# A minibinder against a pyridoxamine 5'-phosphate oxidase domain protein

The starting design is a 64-residue minibinder that lays its β-strands and a short helix against the target, a bacterial pyridoxamine 5'-phosphate oxidase N-terminal domain-containing protein.

Target sequence: MAEIALTDAMRDALAEVFTTRAFAMIATASKDGVPDMTFKGSMMVWDGEHLAYWERALGTTLRNMQENPNVCVMLTNFTNRTFYKWWGVAECLGEGELRQQVMDRTVAAELDRDPERRGYAIVIRVDKVSELGKITMERGA

Starting design: NFYFEIGNYYVYFVELEDDDTGDTYYVLIFYNKDTKKYKIVSVIIFDKNGDFIAILSEEDLFNQ

The two are predicted to dock like this:
Amino acid sequence: MAEIALTDAMRDALAEVFTTRAFAMIATASKDGVPDMTFKGSMMVWDGEHLAYWERALGTTLRNMQENPNVCVMLTNFTNRTFYKWWGVAECLGEGELRQQVMDRTVAAELDRDPERRGYAIVIRVDKVSELGKITMERGA
Amino acid sequence: NFYFEIGNYYVYFVELEDDDTGDTYYVLIFYNKDTKKYKIVSVIIFDKNGDFIAILSEEDLFNQ
Repeated sequence: MAEIALTDAMRDALAEVFTTRAFAMIATASKDGVPDMTFKGSMMVWDGEHLAYWERALGTTLRNMQENPNVCVMLTNFTNRTFYKWWGVAECLGEGELRQQVMDRTVAAELDRDPERRGYAIVIRVDKVSELGKITMERGA
Repeated sequence: NFYFEIGNYYVYFVELEDDDTGDTYYVLIFYNKDTKKYKIVSVIIFDKNGDFIAILSEEDLFNQ
């Protein structure tokens, strides 16, 4: 089991959401543990230890992360049998330079659905990764 | 189609086709095992050619 080091393969797999049958999802929960899950179109590898995406819906997903930052991101692609899960801690950025940087790297298909740019940059520090159901990376390993 | 469990919920991942348009919908559904109620929480849509149309959150589905 390796330390967290997000890969170009993960970056490429997340980038395929709009061009293949790839499905990225994020699971969140309220402070009381009520779960939620939704598809997300802008999930990306931010750097070796973080994922990021643009949260434009401003609903249950955002509210959950603001009161309980524990998240799980899943990507599945049935065409090439890709199956990642990332567990981490989310930071929700409503202003600032990092928010702008995430916005600048967000795919046009999602950013254009937020014309007023009211969204939050979500930056997720990844603490554990599984591939095809097996844990392959964990922080502190 | 498949499903998995999170806490007291089953979460279903369902593929549906609109017979009129040929669009394909991938739907996430939460089933609460206590209340026996279903809720659609997200949808992703592709057209008949396989091209991406949209990703819709619960908010997109009910606040349109």

In the middle, binder Phe13, Leu28 and Ile44 cover a hydrophobic patch formed by target Phe23, Met25, Met37 and Phe39. Binder Ile6 and Tyr9 rest on target Pro35, while the helix reaches target Arg56 and Arg113. All structures and outcomes here come from a prediction model rather than measurement, and real binding may differ.

## The polar contacts at target Arg21 and Asp36

Relative to the starting design, the Y26F variant does essentially nothing to predicted binding. The ring still lies against target Arg21 and Phe23, but without its hydroxyl it cannot hydrogen-bond to the arginine. Binder Ile55 and Asp60 also let go of target Arg113. These polar links appear dispensable, and the starting design remains the incumbent.

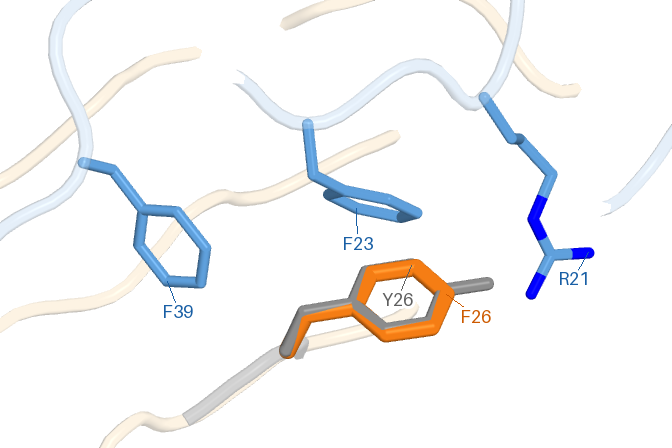
Y26F, with the old side chain in gray, the new one in orange, and target Arg21, Phe23 and Phe39 in blue. Here and below, any dashes link polar atoms that lie close in one sampled model; the text goes by what most predictions agree on, which may be fewer bonds.

The V41K mutation is predicted to help binding. Valine on the fourth strand only grazes target Asp36, Met37 and Thr38, whereas lysine reaches Asp36 to form a salt bridge. The positive charge may also ease repulsion between that aspartate and nearby binder Glu58. The gain comes despite losing the links to target Arg113 and the contact of binder Phe30 with target Pro35. This variant becomes the incumbent.

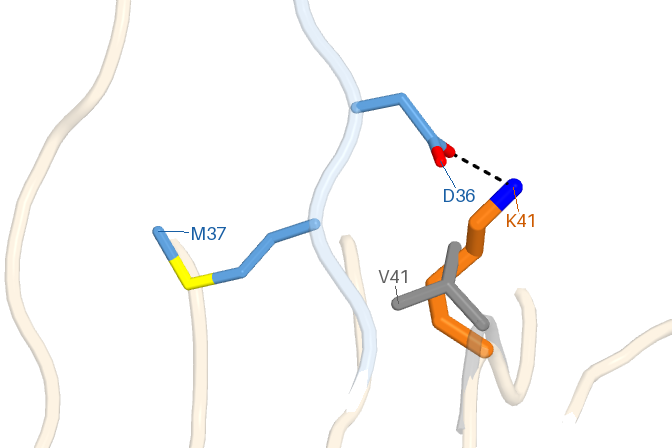
V41K beside target Asp36 and Met37.

## The strands over target Pro35 and Met37

Per the model, I6D probably lowers affinity sharply. Isoleucine on the first strand rests on target Pro35, and with aspartate the binder can no longer be placed reliably. The likely cost is stripping water from a carboxylate that faces a nonpolar ring.

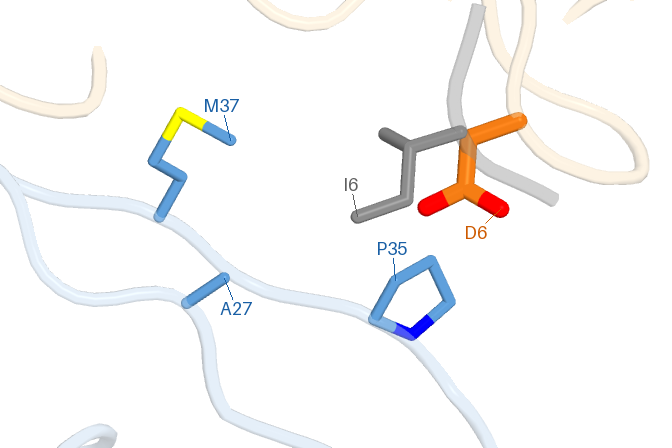
I6D near target Ala27, Pro35 and Met37.

With I6L, the modelled complex seems just as tightly bound as the incumbent. Leucine keeps the contact with target Pro35, suggesting that hydrophobic character matters more here than branching. Ile6 stays.

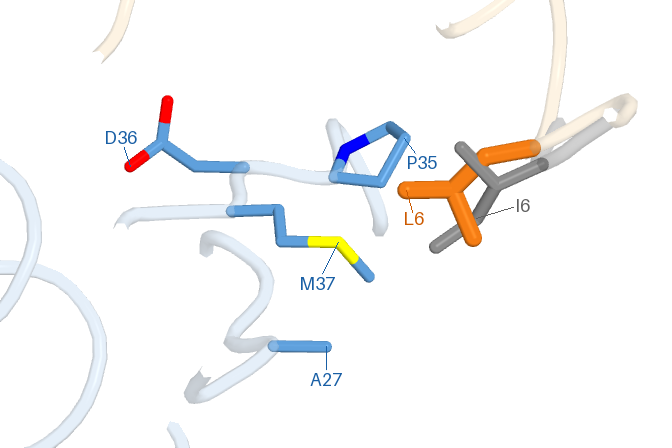
I6L with target Ala27, Pro35, Asp36 and Met37.

What L28R does to predicted binding is reduce it severely. Binder Leu28, on the third strand, sits among target Met25, Met37, Thr38 and Phe39, and the arginine variant has no dependable binding mode. A long, charged side chain presumably finds neither room nor a counter-charge there.

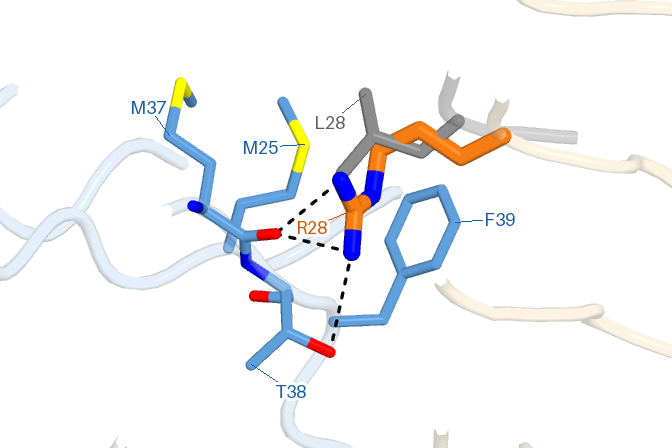
L28R among target Met25, Met37, Thr38 and Phe39.

The Y26M/K41H pair badly hurts computed binding. It removes the aromatic ring lying on target Phe23 and replaces the lysine paired with target Asp36 by a shorter, mostly neutral histidine. No trustworthy arrangement of the complex emerges, and either mutation, or both, could be responsible.

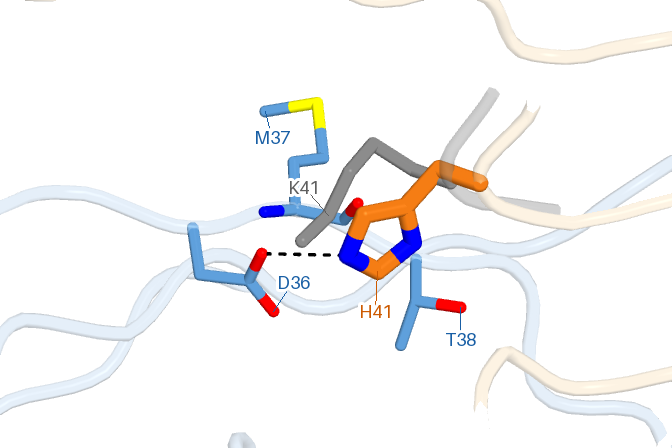
K41H near target Asp36, Met37 and Thr38.

## The surface around target Phe23 and Phe39

According to the model, I44Q probably boosts affinity. Like isoleucine, glutamine lies against target Phe23 and Phe39, but its amide also hydrogen-bonds to the backbone of target Val17 and Ala22. It seems to satisfy polar groups beside the aromatic patch without sacrificing packing. Binder Phe13 also regains a contact with target Phe78. Gln44 joins Lys41 in the incumbent.

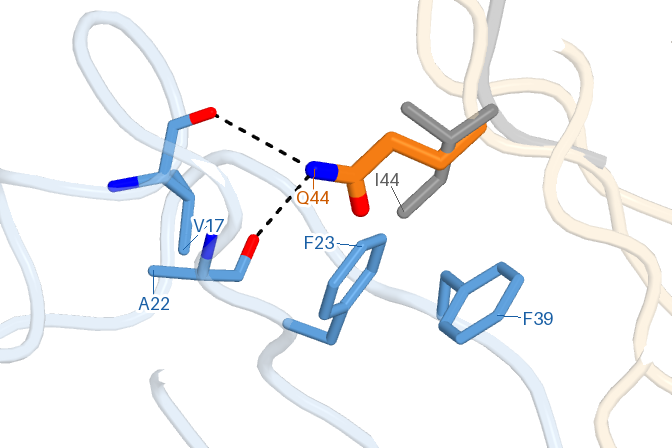
I44Q with target Val17, Ala22, Phe23 and Phe39.

With Y26E/I55H, the predicted complex seems far more loosely bound. In the incumbent, Tyr26 engages target Arg21 and Phe23, while Ile55 on the fifth strand touches target Phe39 and Lys40 and makes a backbone hydrogen bond to target Arg56. The variant cannot be positioned with confidence. Both mutations put more polar groups where the binder met a phenylalanine, a plausible penalty, but their effects cannot be separated.

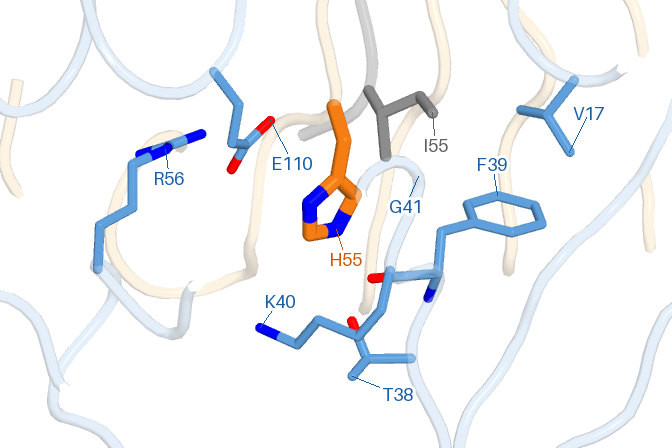
I55H among target residues including Val17, Phe39, Lys40 and Arg56.

The effect of L28F, relative to the incumbent, is a large drop in predicted binding. Phenylalanine keeps leucine's contacts with target Met37, Thr38 and Phe39 and also reaches Met25, yet binder Gln44 loses its hydrogen bond to target Val17. The bulkier ring may prop the sheet away from the target, though the contacts alone hardly explain so large a loss.

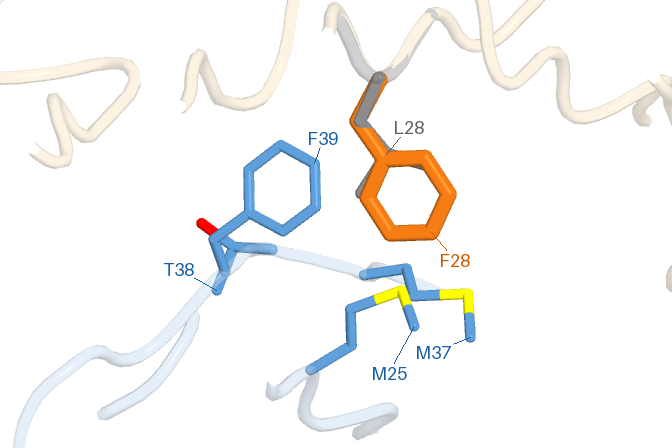
L28F among target Met25, Met37, Thr38 and Phe39.

The F13I/V43A change helps binding in the model. On the second strand, Ile13 retains the contacts with target Phe23 and Phe39 and trades Phe78 for Met25. Binder position 43 only brushes target Phe39, before and after. Elsewhere, binder Phe4 picks up target Met74 and binder Ile55 picks up target Gly41, while binder Phe46 leaves target Thr20. Smaller side chains may let the sheet settle better, but neither mutation can be credited alone. Both are carried forward.

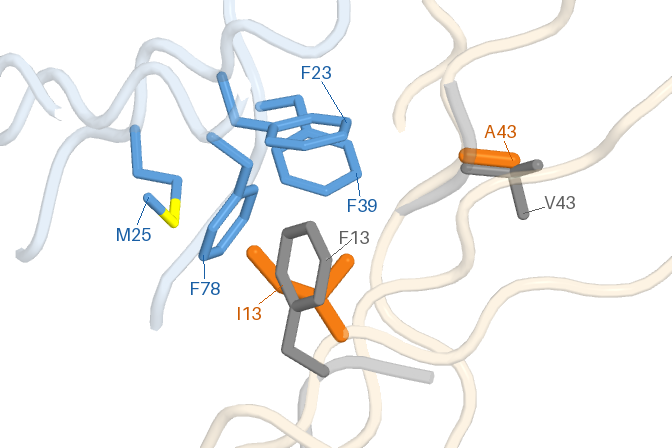
F13I/V43A with target Phe23, Met25, Phe39 and Phe78.

## The first strand, from target Pro35 to Phe78

Tried on this new incumbent, I6L probably does not alter affinity, by the model's account. Leucine now touches target Met37 as well as Pro35, but the added contact brings no evident benefit, and isoleucine is kept.

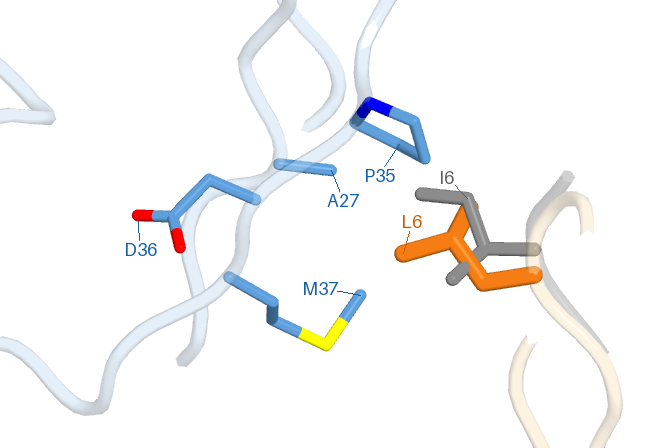
I6L beside target Ala27, Pro35, Asp36 and Met37.

With Y3L, the computed complex seems about as tightly bound as before. Tyrosine has no consistent partner on the target, whereas leucine meets target Met25 and Phe78. Binder Phe2 loses its own contact with that phenylalanine, so the exchange may simply cancel out. Tyr3 stays.

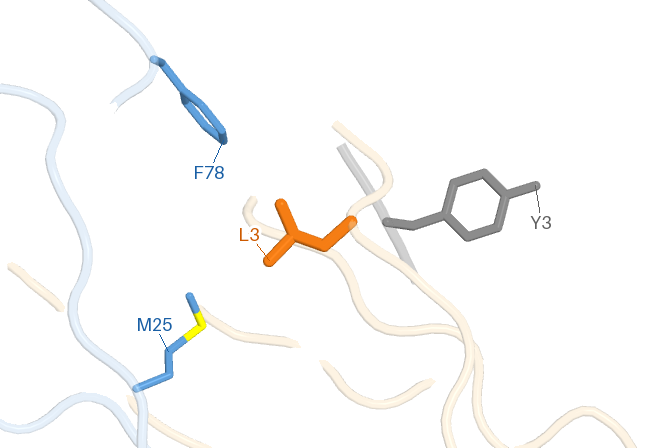
Y3L near target Met25 and Phe78.

## The fourth strand and the helix

What K41V/E59I does to expected binding is weaken it greatly. Valine gives up the salt bridge to target Asp36 and only skims Met37 and Thr38. In the binder's helix, Ile59 still touches target Ala57 but lacks glutamate's contact with target Gly59 and its hydrogen bond to the Thr60 backbone.

Neighbors shift too: binder Phe46 and Ile55 lose some packing, and new contacts from binder Phe52 to target Ala109 and binder Glu58 to target Thr60 do not compensate. The earlier V41K result suggests that losing lysine contributes, but the share due to E59I is unknown.

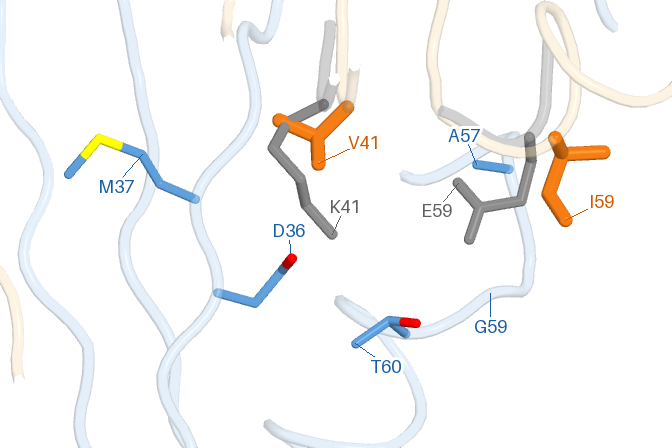
K41V/E59I with target Asp36, Met37, Ala57, Gly59 and Thr60.

The Q44I reversion is predicted to hurt binding. Isoleucine still covers target Phe23 and Phe39 but cannot hydrogen-bond to the backbone of Val17 and Ala22, and binder Ile55 slips off target Val17 and Gly41. The swap favors glutamine in both directions, which supports a real role for its amide in the model.

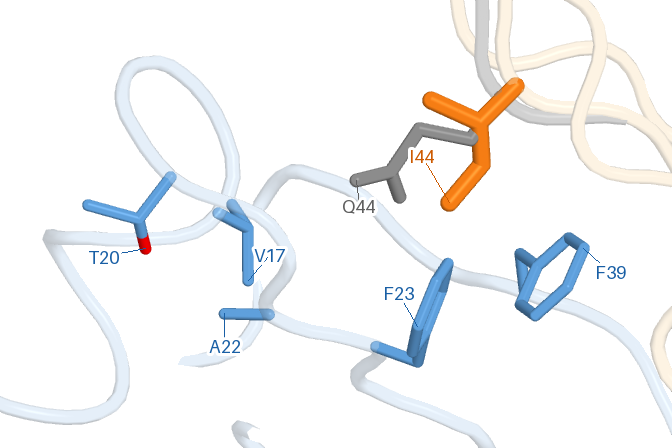
Q44I beside target Val17, Thr20, Ala22, Phe23 and Phe39.

## The patch at target Met37 and Met74

Per the model, F4M probably leaves affinity unchanged. Methionine lies against target Met37 and Met74 just as phenylalanine does, one hydrophobic side chain apparently standing in for another. The incumbent is retained.

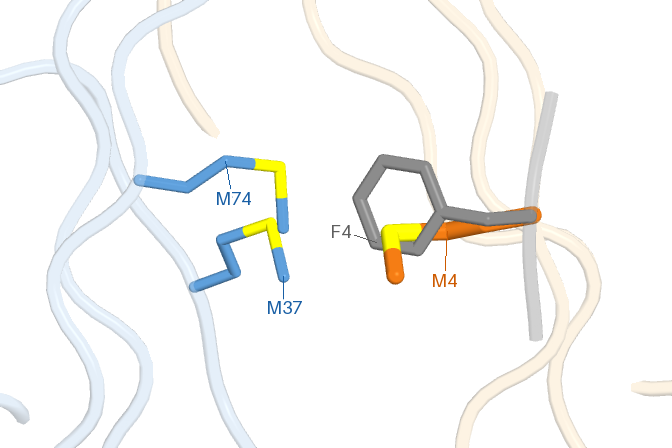
F4M with target Met37 and Met74.

With F4N, the modelled complex again seems just as tightly bound. The small, polar asparagine loses target Met37 and scarcely reaches Met74, so the packing at binder position 4 appears to contribute little. Phe4 remains.

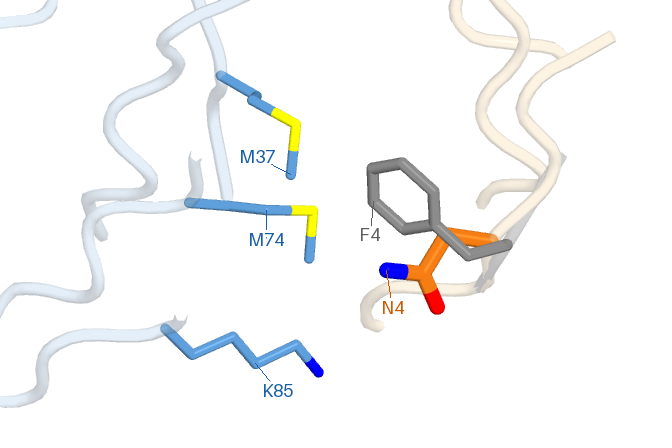
F4N near target Met37, Met74 and Lys85.

## The whole interface

The best design carries F13I/V41K/V43A/I44Q. It is predicted to bind far better than the start, with a confidently modelled interface.

Final design: NFYFEIGNYYVYIVELEDDDTGDTYYVLIFYNKDTKKYKIKSAQIFDKNGDFIAILSEEDLFNQ

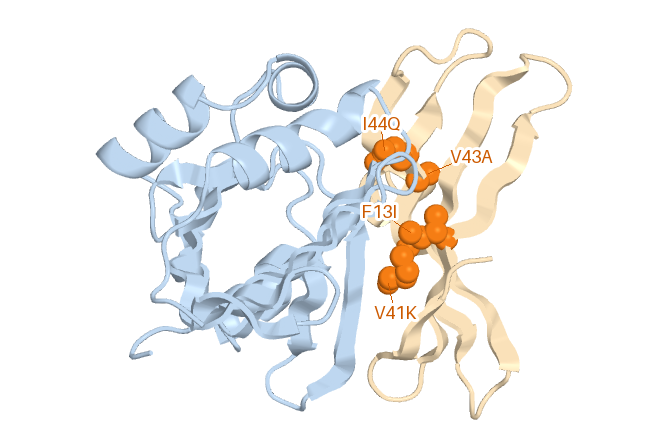
The final complex, with the target in pale blue, the binder in pale orange and the mutated side chains as orange spheres.

The predictions favor moderately sized hydrophobic side chains over target Phe23, Met25, Met37 and Phe39: leucine at binder position 28, and isoleucine at 13, tested only together with alanine at 43. Binder position 6 suits isoleucine or leucine against target Pro35. Around this core, they favor polar residues with specific partners, namely binder Lys41 for target Asp36 and binder Gln44 for the backbone of target Val17 and Ala22.

An aromatic ring at binder position 26, along with Ile55 and Glu59, is prudent to keep, although the evidence for losing them comes only from paired mutations. Binder positions 3 and 4 look tolerant. The predictions argue against aspartate at position 6, against arginine or phenylalanine at 28, and against trading the polar groups at 41 and 44 for plain hydrocarbon.